The starting design was an antibody Fv set against a helical, loop-edged face of a peptidoglycan binding-like domain-containing protein from an unclassified Picosynechococcus.

Target: MAPSTTLQYIEGDLMRGQSVRTLQARLNDFRLLDKPIQVDGVFGRETKLAVMSFQEKRGLKMDGIVGTETTKALSR

Starting design: VH: EVQLQQSGPELVKPGASVKISCKASGYTFTSYDINWMKQSPEKSLEWIGEIDPTDGETTDNQKFKAKATLTVDKSSSTAYMQLKSLTSEDSAVYYCAREQLEYWGQGTSVTVSS VL: DIVLTQSPASLAVSLGQRATISCRASESVSGEFRTSLQWYQQKPGQPPKVLIYAASNLESGVPARFSGSGSGTDFSLNIHPVEEDDIAMYFCQQNLQTPLTFGGGTKLEIK

Binder residues carry H: or L: for the heavy or light chain, target residues have no prefix, and numbering is sequential along each chain. All structures and binding effects here were computed, not measured.

CDR-H1 and CDR-H2 gathered around the target's terminal Arg76, while CDR-H3 reached Arg31, Lys57 and Arg58. The light chain followed the loop from Arg31 to Lys35 and rested against the helix bearing Met52. Each mutant was compared with the parent, the best design up to then.

## Mutant 1: H:100 and L:34

H:Gln100 to Gly was paired with L:Arg34 to Pro. The glutamine lay against Arg31, and the arginine hydrogen-bonded to that residue's backbone while lying along Leu32, Leu33 and Asp34. Predicted binding favored the parent by far. No reliable pose emerged, perhaps because both swaps stripped away long side chains and altered backbone flexibility.

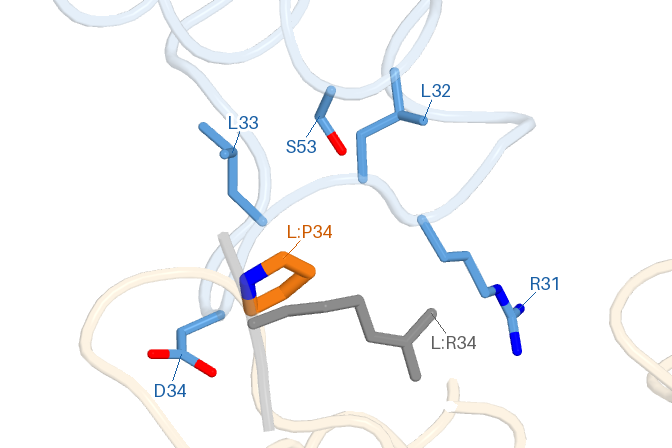
L:Arg34 to Pro, overlaid on the parent's pose near Arg31 through Asp34, with the old side chain gray, the new one orange and target residues blue. Only one of the repeated predictions is pictured each time, with dashes for its possible hydrogen bonds; the text counts only contacts that most of the models share.

## Mutant 2: H:102 and L:53

H:Glu102 to Asp came with L:Tyr53 to Arg. The glutamate only grazed Arg31, whereas the framework tyrosine leaned on it. Modeling suggested a large loss of affinity. The complex could not be placed with confidence; a positive charge beside Arg31 was a plausible culprit.

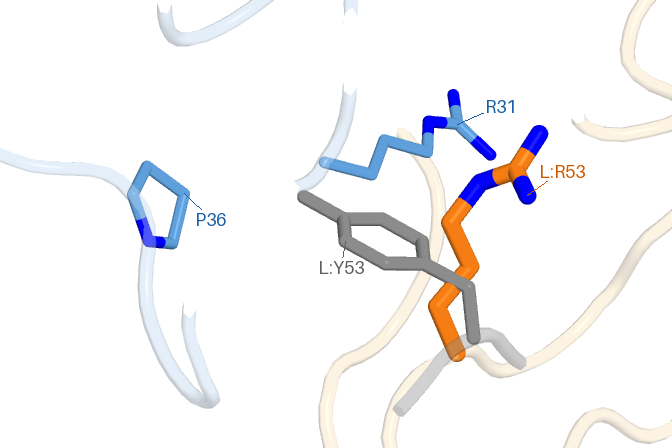
L:Tyr53 to Arg, overlaid on the parent's pose beside Arg31 and Pro36.

## Mutant 3: L:32 and L:33

The swaps were L:Glu32 to Tyr and L:Phe33 to Glu. The glutamate sat near the like-charged Glu56, and the phenylalanine nestled among Leu33, Met52, Ser53, Glu56 and Met62. The change was predicted to hurt binding. The tyrosine took over much of that patch, the new glutamate shifted toward Asp34 and Leu49, and L:Arg34 let go of Arg31 and Leu33. The rearrangement apparently cost more than new heavy-chain bonds to Asp29 repaid.

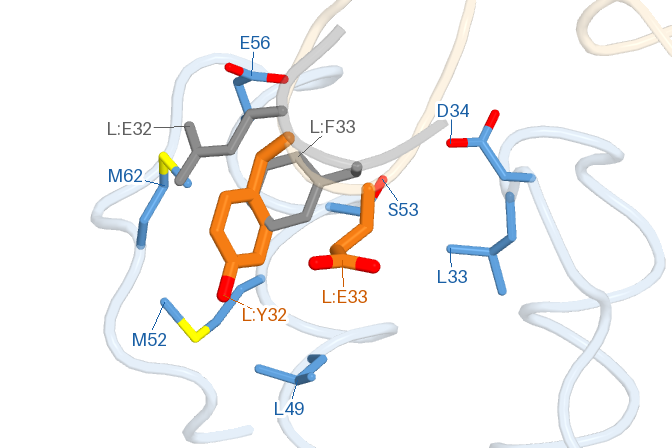
L:Glu32 to Tyr and L:Phe33 to Glu among Leu33, Asp34, Leu49, Met52, Glu56 and Met62.

## Mutant 4: H:30 and H:99

H:Thr30 to Val accompanied H:Glu99 to Ala. The threonine hydrogen-bonded with Arg76, and the glutamate formed salt bridges with Lys57 and Arg58. The parent held a large predicted advantage. The pose became uncertain, probably because neither nonpolar side chain could replace the hydroxyl or carboxylate removed.

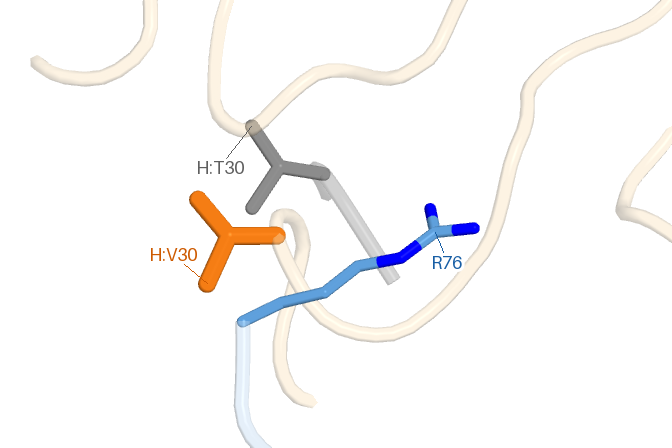
H:Thr30 to Val beside Arg76.

## Mutant 5: H:54 and L:32

H:Thr54 to Ser, at the fringe of Arg76, joined L:Glu32 to Leu, which replaced the acid near Glu56. In the model the binder gained affinity, and this mutant became the parent. The serine and H:Asp52 settled against Arg76 and H:Tyr32 bonded to Asp29, though L:Ser56 lost its bond to Lys35. The leucine only brushed Glu56 and Met62, so any benefit from it likely came from relieving repulsion.

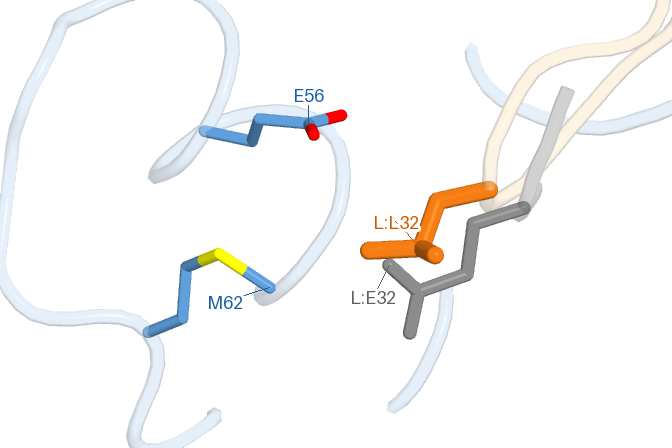
L:Glu32 to Leu near Glu56 and Met62.

## Mutant 6: H:52 and L:59

H:Asp52 to Pro and L:Glu59 to Leu replaced the salt-bridge partners of Arg76 and Arg31, respectively. The pair was predicted to hurt binding severely. Both new residues scarcely reached their arginines, and H:Gln100 came off Phe30 and Arg31. Losing charge pairing on both chains was the likely cause.

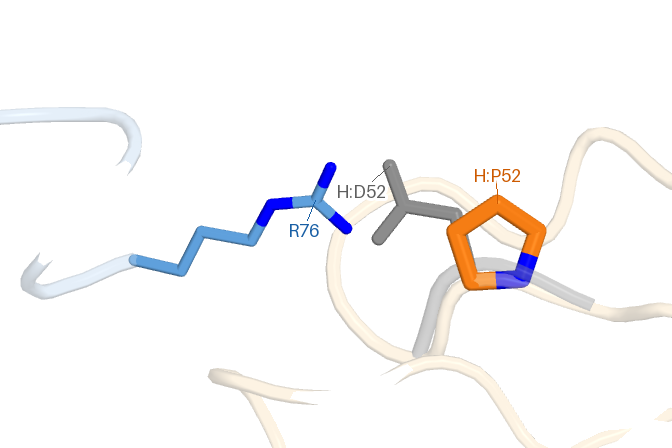
H:Asp52 to Pro beside Arg76.

## Mutant 7: H:31 and H:100

H:Ser31 to Asn was combined with H:Gln100 to Thr. In this parent, the serine only skimmed Arg76 and its surroundings, while the glutamine touched Phe30 and Arg31 and bonded to the Phe30 backbone. The predicted advantage went to the mutant, which became the parent. The asparagine met Arg26 and hydrogen-bonded to the Arg76 backbone, and the threonine stayed against Phe30. The amide's longer reach may have helped, though neither swap was tested alone.

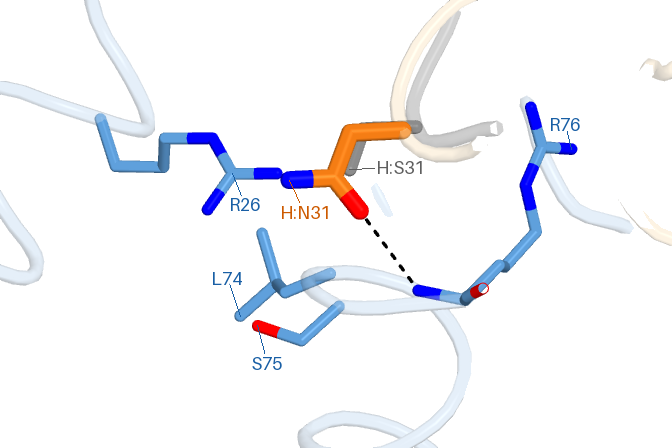
H:Ser31 to Asn among Arg26, Leu74, Ser75 and Arg76.

## Mutant 8: H:32 and H:52

H:Tyr32 to Ser came with H:Asp52 to Glu. The tyrosine covered Asp29 and Phe30 and hydrogen-bonded to Arg26 and Asp29; the aspartate paired with Arg76. Modeled affinity fell sharply. The glutamate kept the salt bridge, but the serine made no lasting contact, and H:Thr30 and H:Asn31 lost bonds to Arg76. The missing ring seemed the likelier problem.

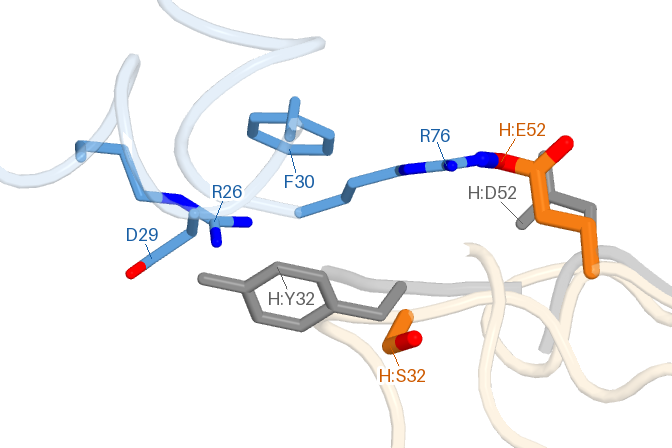
H:Tyr32 to Ser and H:Asp52 to Glu with Arg26, Asp29, Phe30 and Arg76.

## Mutant 9: H:30 and H:54

H:Thr30 to Glu and H:Ser54 to Asp replaced residues that bonded to and rested against Arg76, respectively. The change was expected to hurt binding greatly. The aspartate stayed in contact, but the glutamate hardly reached Arg76, and H:Asn31 lost its bond there. With H:Asp33 and H:Asp52 already on that arginine, extra acids may have crowded the site.

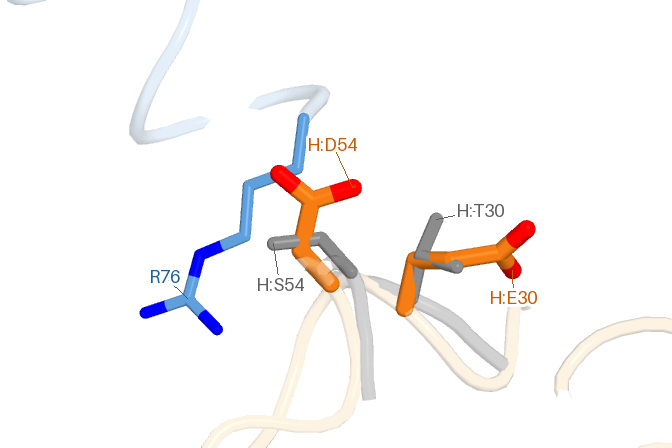
H:Thr30 to Glu and H:Ser54 to Asp around Arg76.

## Mutant 10: H:99 and L:57

H:Glu99 to Asp was paired with L:Asn57 to Phe. The glutamate lay against Phe30 while bridging to Lys57 and Arg58, and the asparagine bonded to the Asp34 backbone. The prediction strongly favored the parent. No trustworthy pose remained. Aspartate may have been too short, and a phenyl ring could not supply the hydrogen bond.

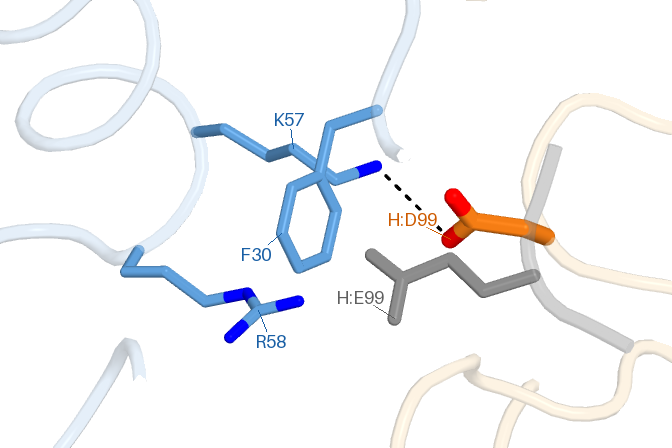
H:Glu99 to Asp near Phe30, Lys57 and Arg58.

## Mutant 11: H:32 and H:102

H:Tyr32 to Asn replaced the ring at Arg26, Asp29 and Phe30, and H:Glu102 to Leu replaced an acid on the edge of Asp29 and Arg31. Modeling suggested that the binder lost much affinity. Both newcomers made only glancing contact, although H:Asn31 gained backbone bonds. Like serine, asparagine was probably too small to stand in for tyrosine.

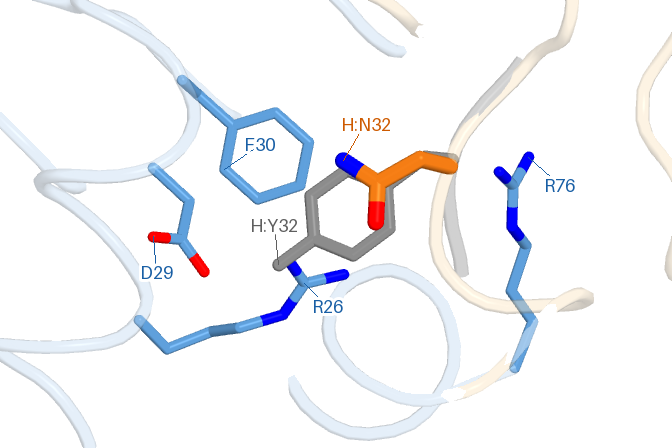
H:Tyr32 to Asn with Arg26, Asp29, Phe30 and Arg76.

## Mutant 12: H:53 and H:102

H:Pro53 to Met accompanied H:Glu102 to Trp. The proline just brushed Arg76, as the glutamate did Asp29 and Arg31. The swaps were predicted to hurt binding badly, and the pose was unresolved. Such light contacts did not explain this; added bulk or a loosened CDR-H2 might have been responsible.

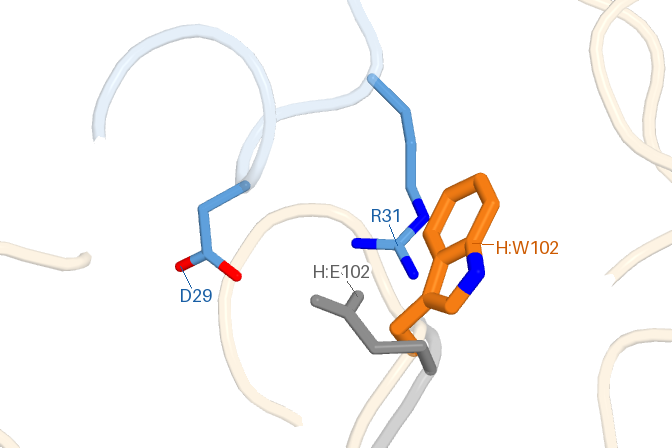
H:Glu102 to Trp near Asp29 and Arg31.

## Mutant 13: H:32 and H:99

H:Tyr32 to His and H:Glu99 to Trp changed residues that both touched Phe30, the first also bonding to Arg26 and Asp29, the second to Lys57 and Arg58. The computed advantage lay heavily with the parent. No dependable placement was found. Histidine lacked tyrosine's reach, and tryptophan put bulk where a charge had been; either could have mattered.

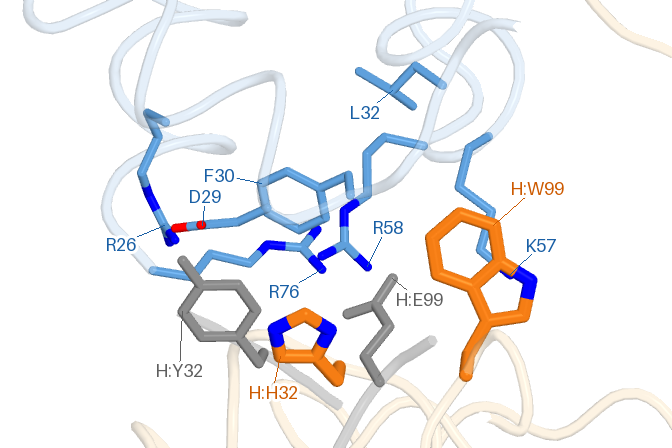
H:Tyr32 to His and H:Glu99 to Trp with Arg26, Asp29, Phe30, Lys57 and Arg58.

## Mutant 14: L:35 and L:59

L:Thr35 to Asn joined L:Glu59 to Trp. The threonine's backbone bonded to Asp34, and the glutamate paired with Arg31. Predicted affinity dropped steeply. The asparagine preserved the backbone bond, and the tryptophan lay against Arg31, suggesting that contact alone was a poor substitute for the salt bridge.

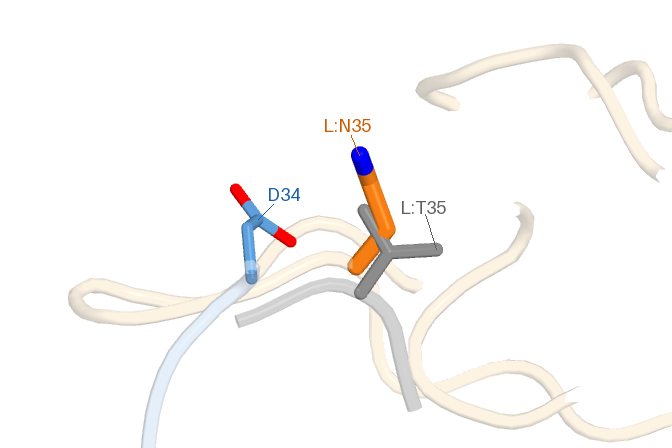
L:Thr35 to Asn beside Asp34.

## Mutant 15: H:102 and L:57

H:Glu102 to Gln came with L:Asn57 to Thr. The glutamate grazed Asp29 and Arg31, and the asparagine bonded to the Asp34 backbone. The change was predicted to help binding, and this mutant became the parent. The glutamine settled against Arg31, and the threonine kept the hydrogen bond. Shedding a charge near Asp29 while keeping length and polarity may have helped, but the threonine could share the credit.

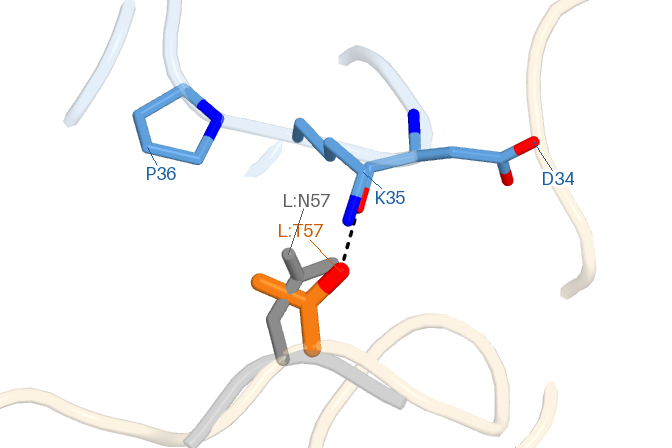
L:Asn57 to Thr alongside Asp34, Lys35 and Pro36.

## Mutant 16: H:99 and L:57

H:Glu99 to Leu and L:Thr57 to Leu replaced the partner of Lys57 and Arg58 and the donor to the Asp34 backbone. Predicted binding was far stronger for the parent. The model found no convincing pose, plausibly because leucine could make neither polar interaction.

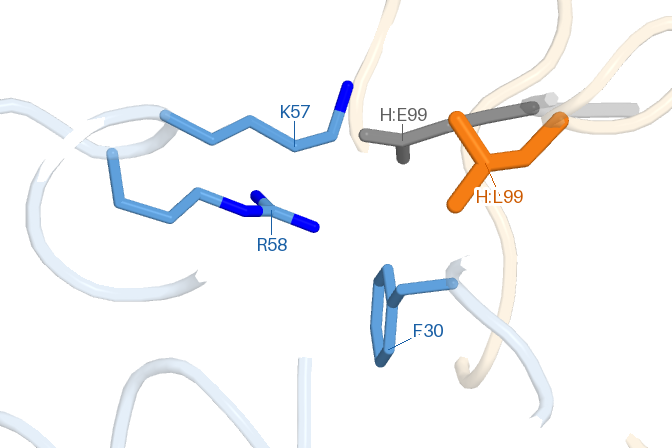
H:Glu99 to Leu near Phe30, Lys57 and Arg58.

## Mutant 17: H:31 and L:34

H:Asn31 to Lys was combined with L:Arg34 to Pro. The asparagine bonded to the Arg76 backbone, while the arginine followed the loop from Arg31 to Asp34. Modeling indicated a large loss of affinity. As with the earlier L:Pro34 mutant, the pose was unreliable, which cast suspicion on the proline, though lysine near Arg26 and Arg76 may also have been repelled.

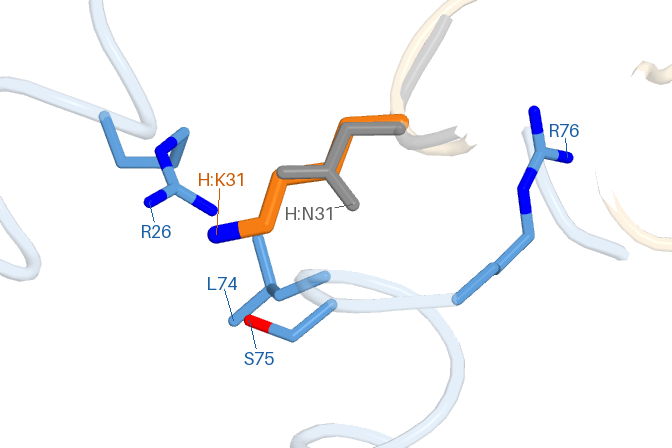
H:Asn31 to Lys, overlaid on the parent's pose near Arg26, Leu74, Ser75 and Arg76.

## Mutant 18: H:52 and L:35

H:Asp52 to Met accompanied L:Thr35 to Asp. The aspartate paired with Arg76, and the threonine's backbone bonded to Asp34. The swaps were computed to hurt binding greatly. Methionine still touched Arg76, but its position's salt bridge was gone, as was that of H:Asp33. The new aspartate lost the backbone bond, perhaps repelled by Asp34.

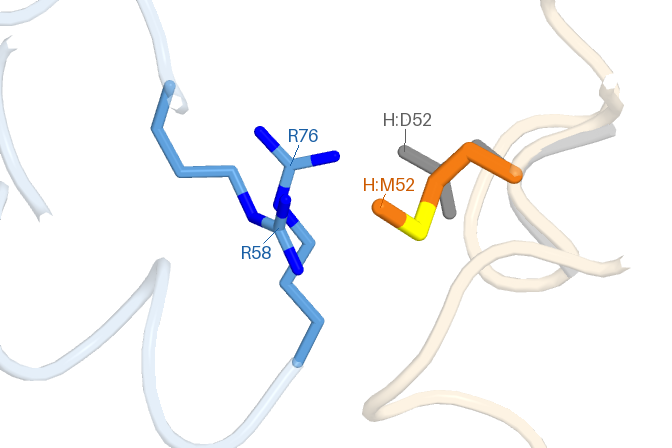
H:Asp52 to Met with Arg58 and Arg76.

## The final design

Mutant 15 was the best overall, with a confidently modeled interface and far better predicted binding than the start. It carried H:Ser31 to Asn, H:Thr54 to Ser, H:Gln100 to Thr, H:Glu102 to Gln, L:Glu32 to Leu and L:Asn57 to Thr.

Final design: VH: EVQLQQSGPELVKPGASVKISCKASGYTFTNYDINWMKQSPEKSLEWIGEIDPSDGETTDNQKFKAKATLTVDKSSSTAYMQLKSLTSEDSAVYYCARETLQYWGQGTSVTVSS VL: DIVLTQSPASLAVSLGQRATISCRASESVSGLFRTSLQWYQQKPGQPPKVLIYAASTLESGVPARFSGSGSGTDFSLNIHPVEEDDIAMYFCQQNLQTPLTFGGGTKLEIK

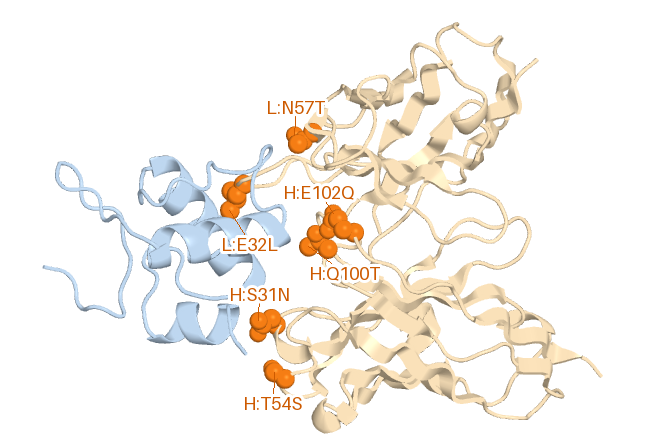
The final complex, with the target pale blue, the binder pale orange and side chains that differ from the start as orange spheres.

Because swaps came in pairs, preferences at single positions remained inferences. The predictions favored acids facing the target's basic residues: H:Asp33 and H:Asp52 at Arg76, H:Glu99 at Lys57 and Arg58, and L:Glu59 at Arg31. They favored aromatic rings at H:Tyr32 over Asp29 and Phe30, L:Phe33 in the Met52 patch, and L:Tyr53 against Arg31, along with the long L:Arg34 on the target's loop. Neutral polar side chains suited H:30, H:31 and H:54 around Arg76, H:100 at Phe30, H:102 at Arg31, and L:35 and L:57 at Asp34.

The predictions argued against acids beside Glu56 or Asp34, extra acids around Arg76, new positive charges near the target's arginines, proline in contacting positions, and nonpolar side chains in place of salt bridges or hydrogen bonds.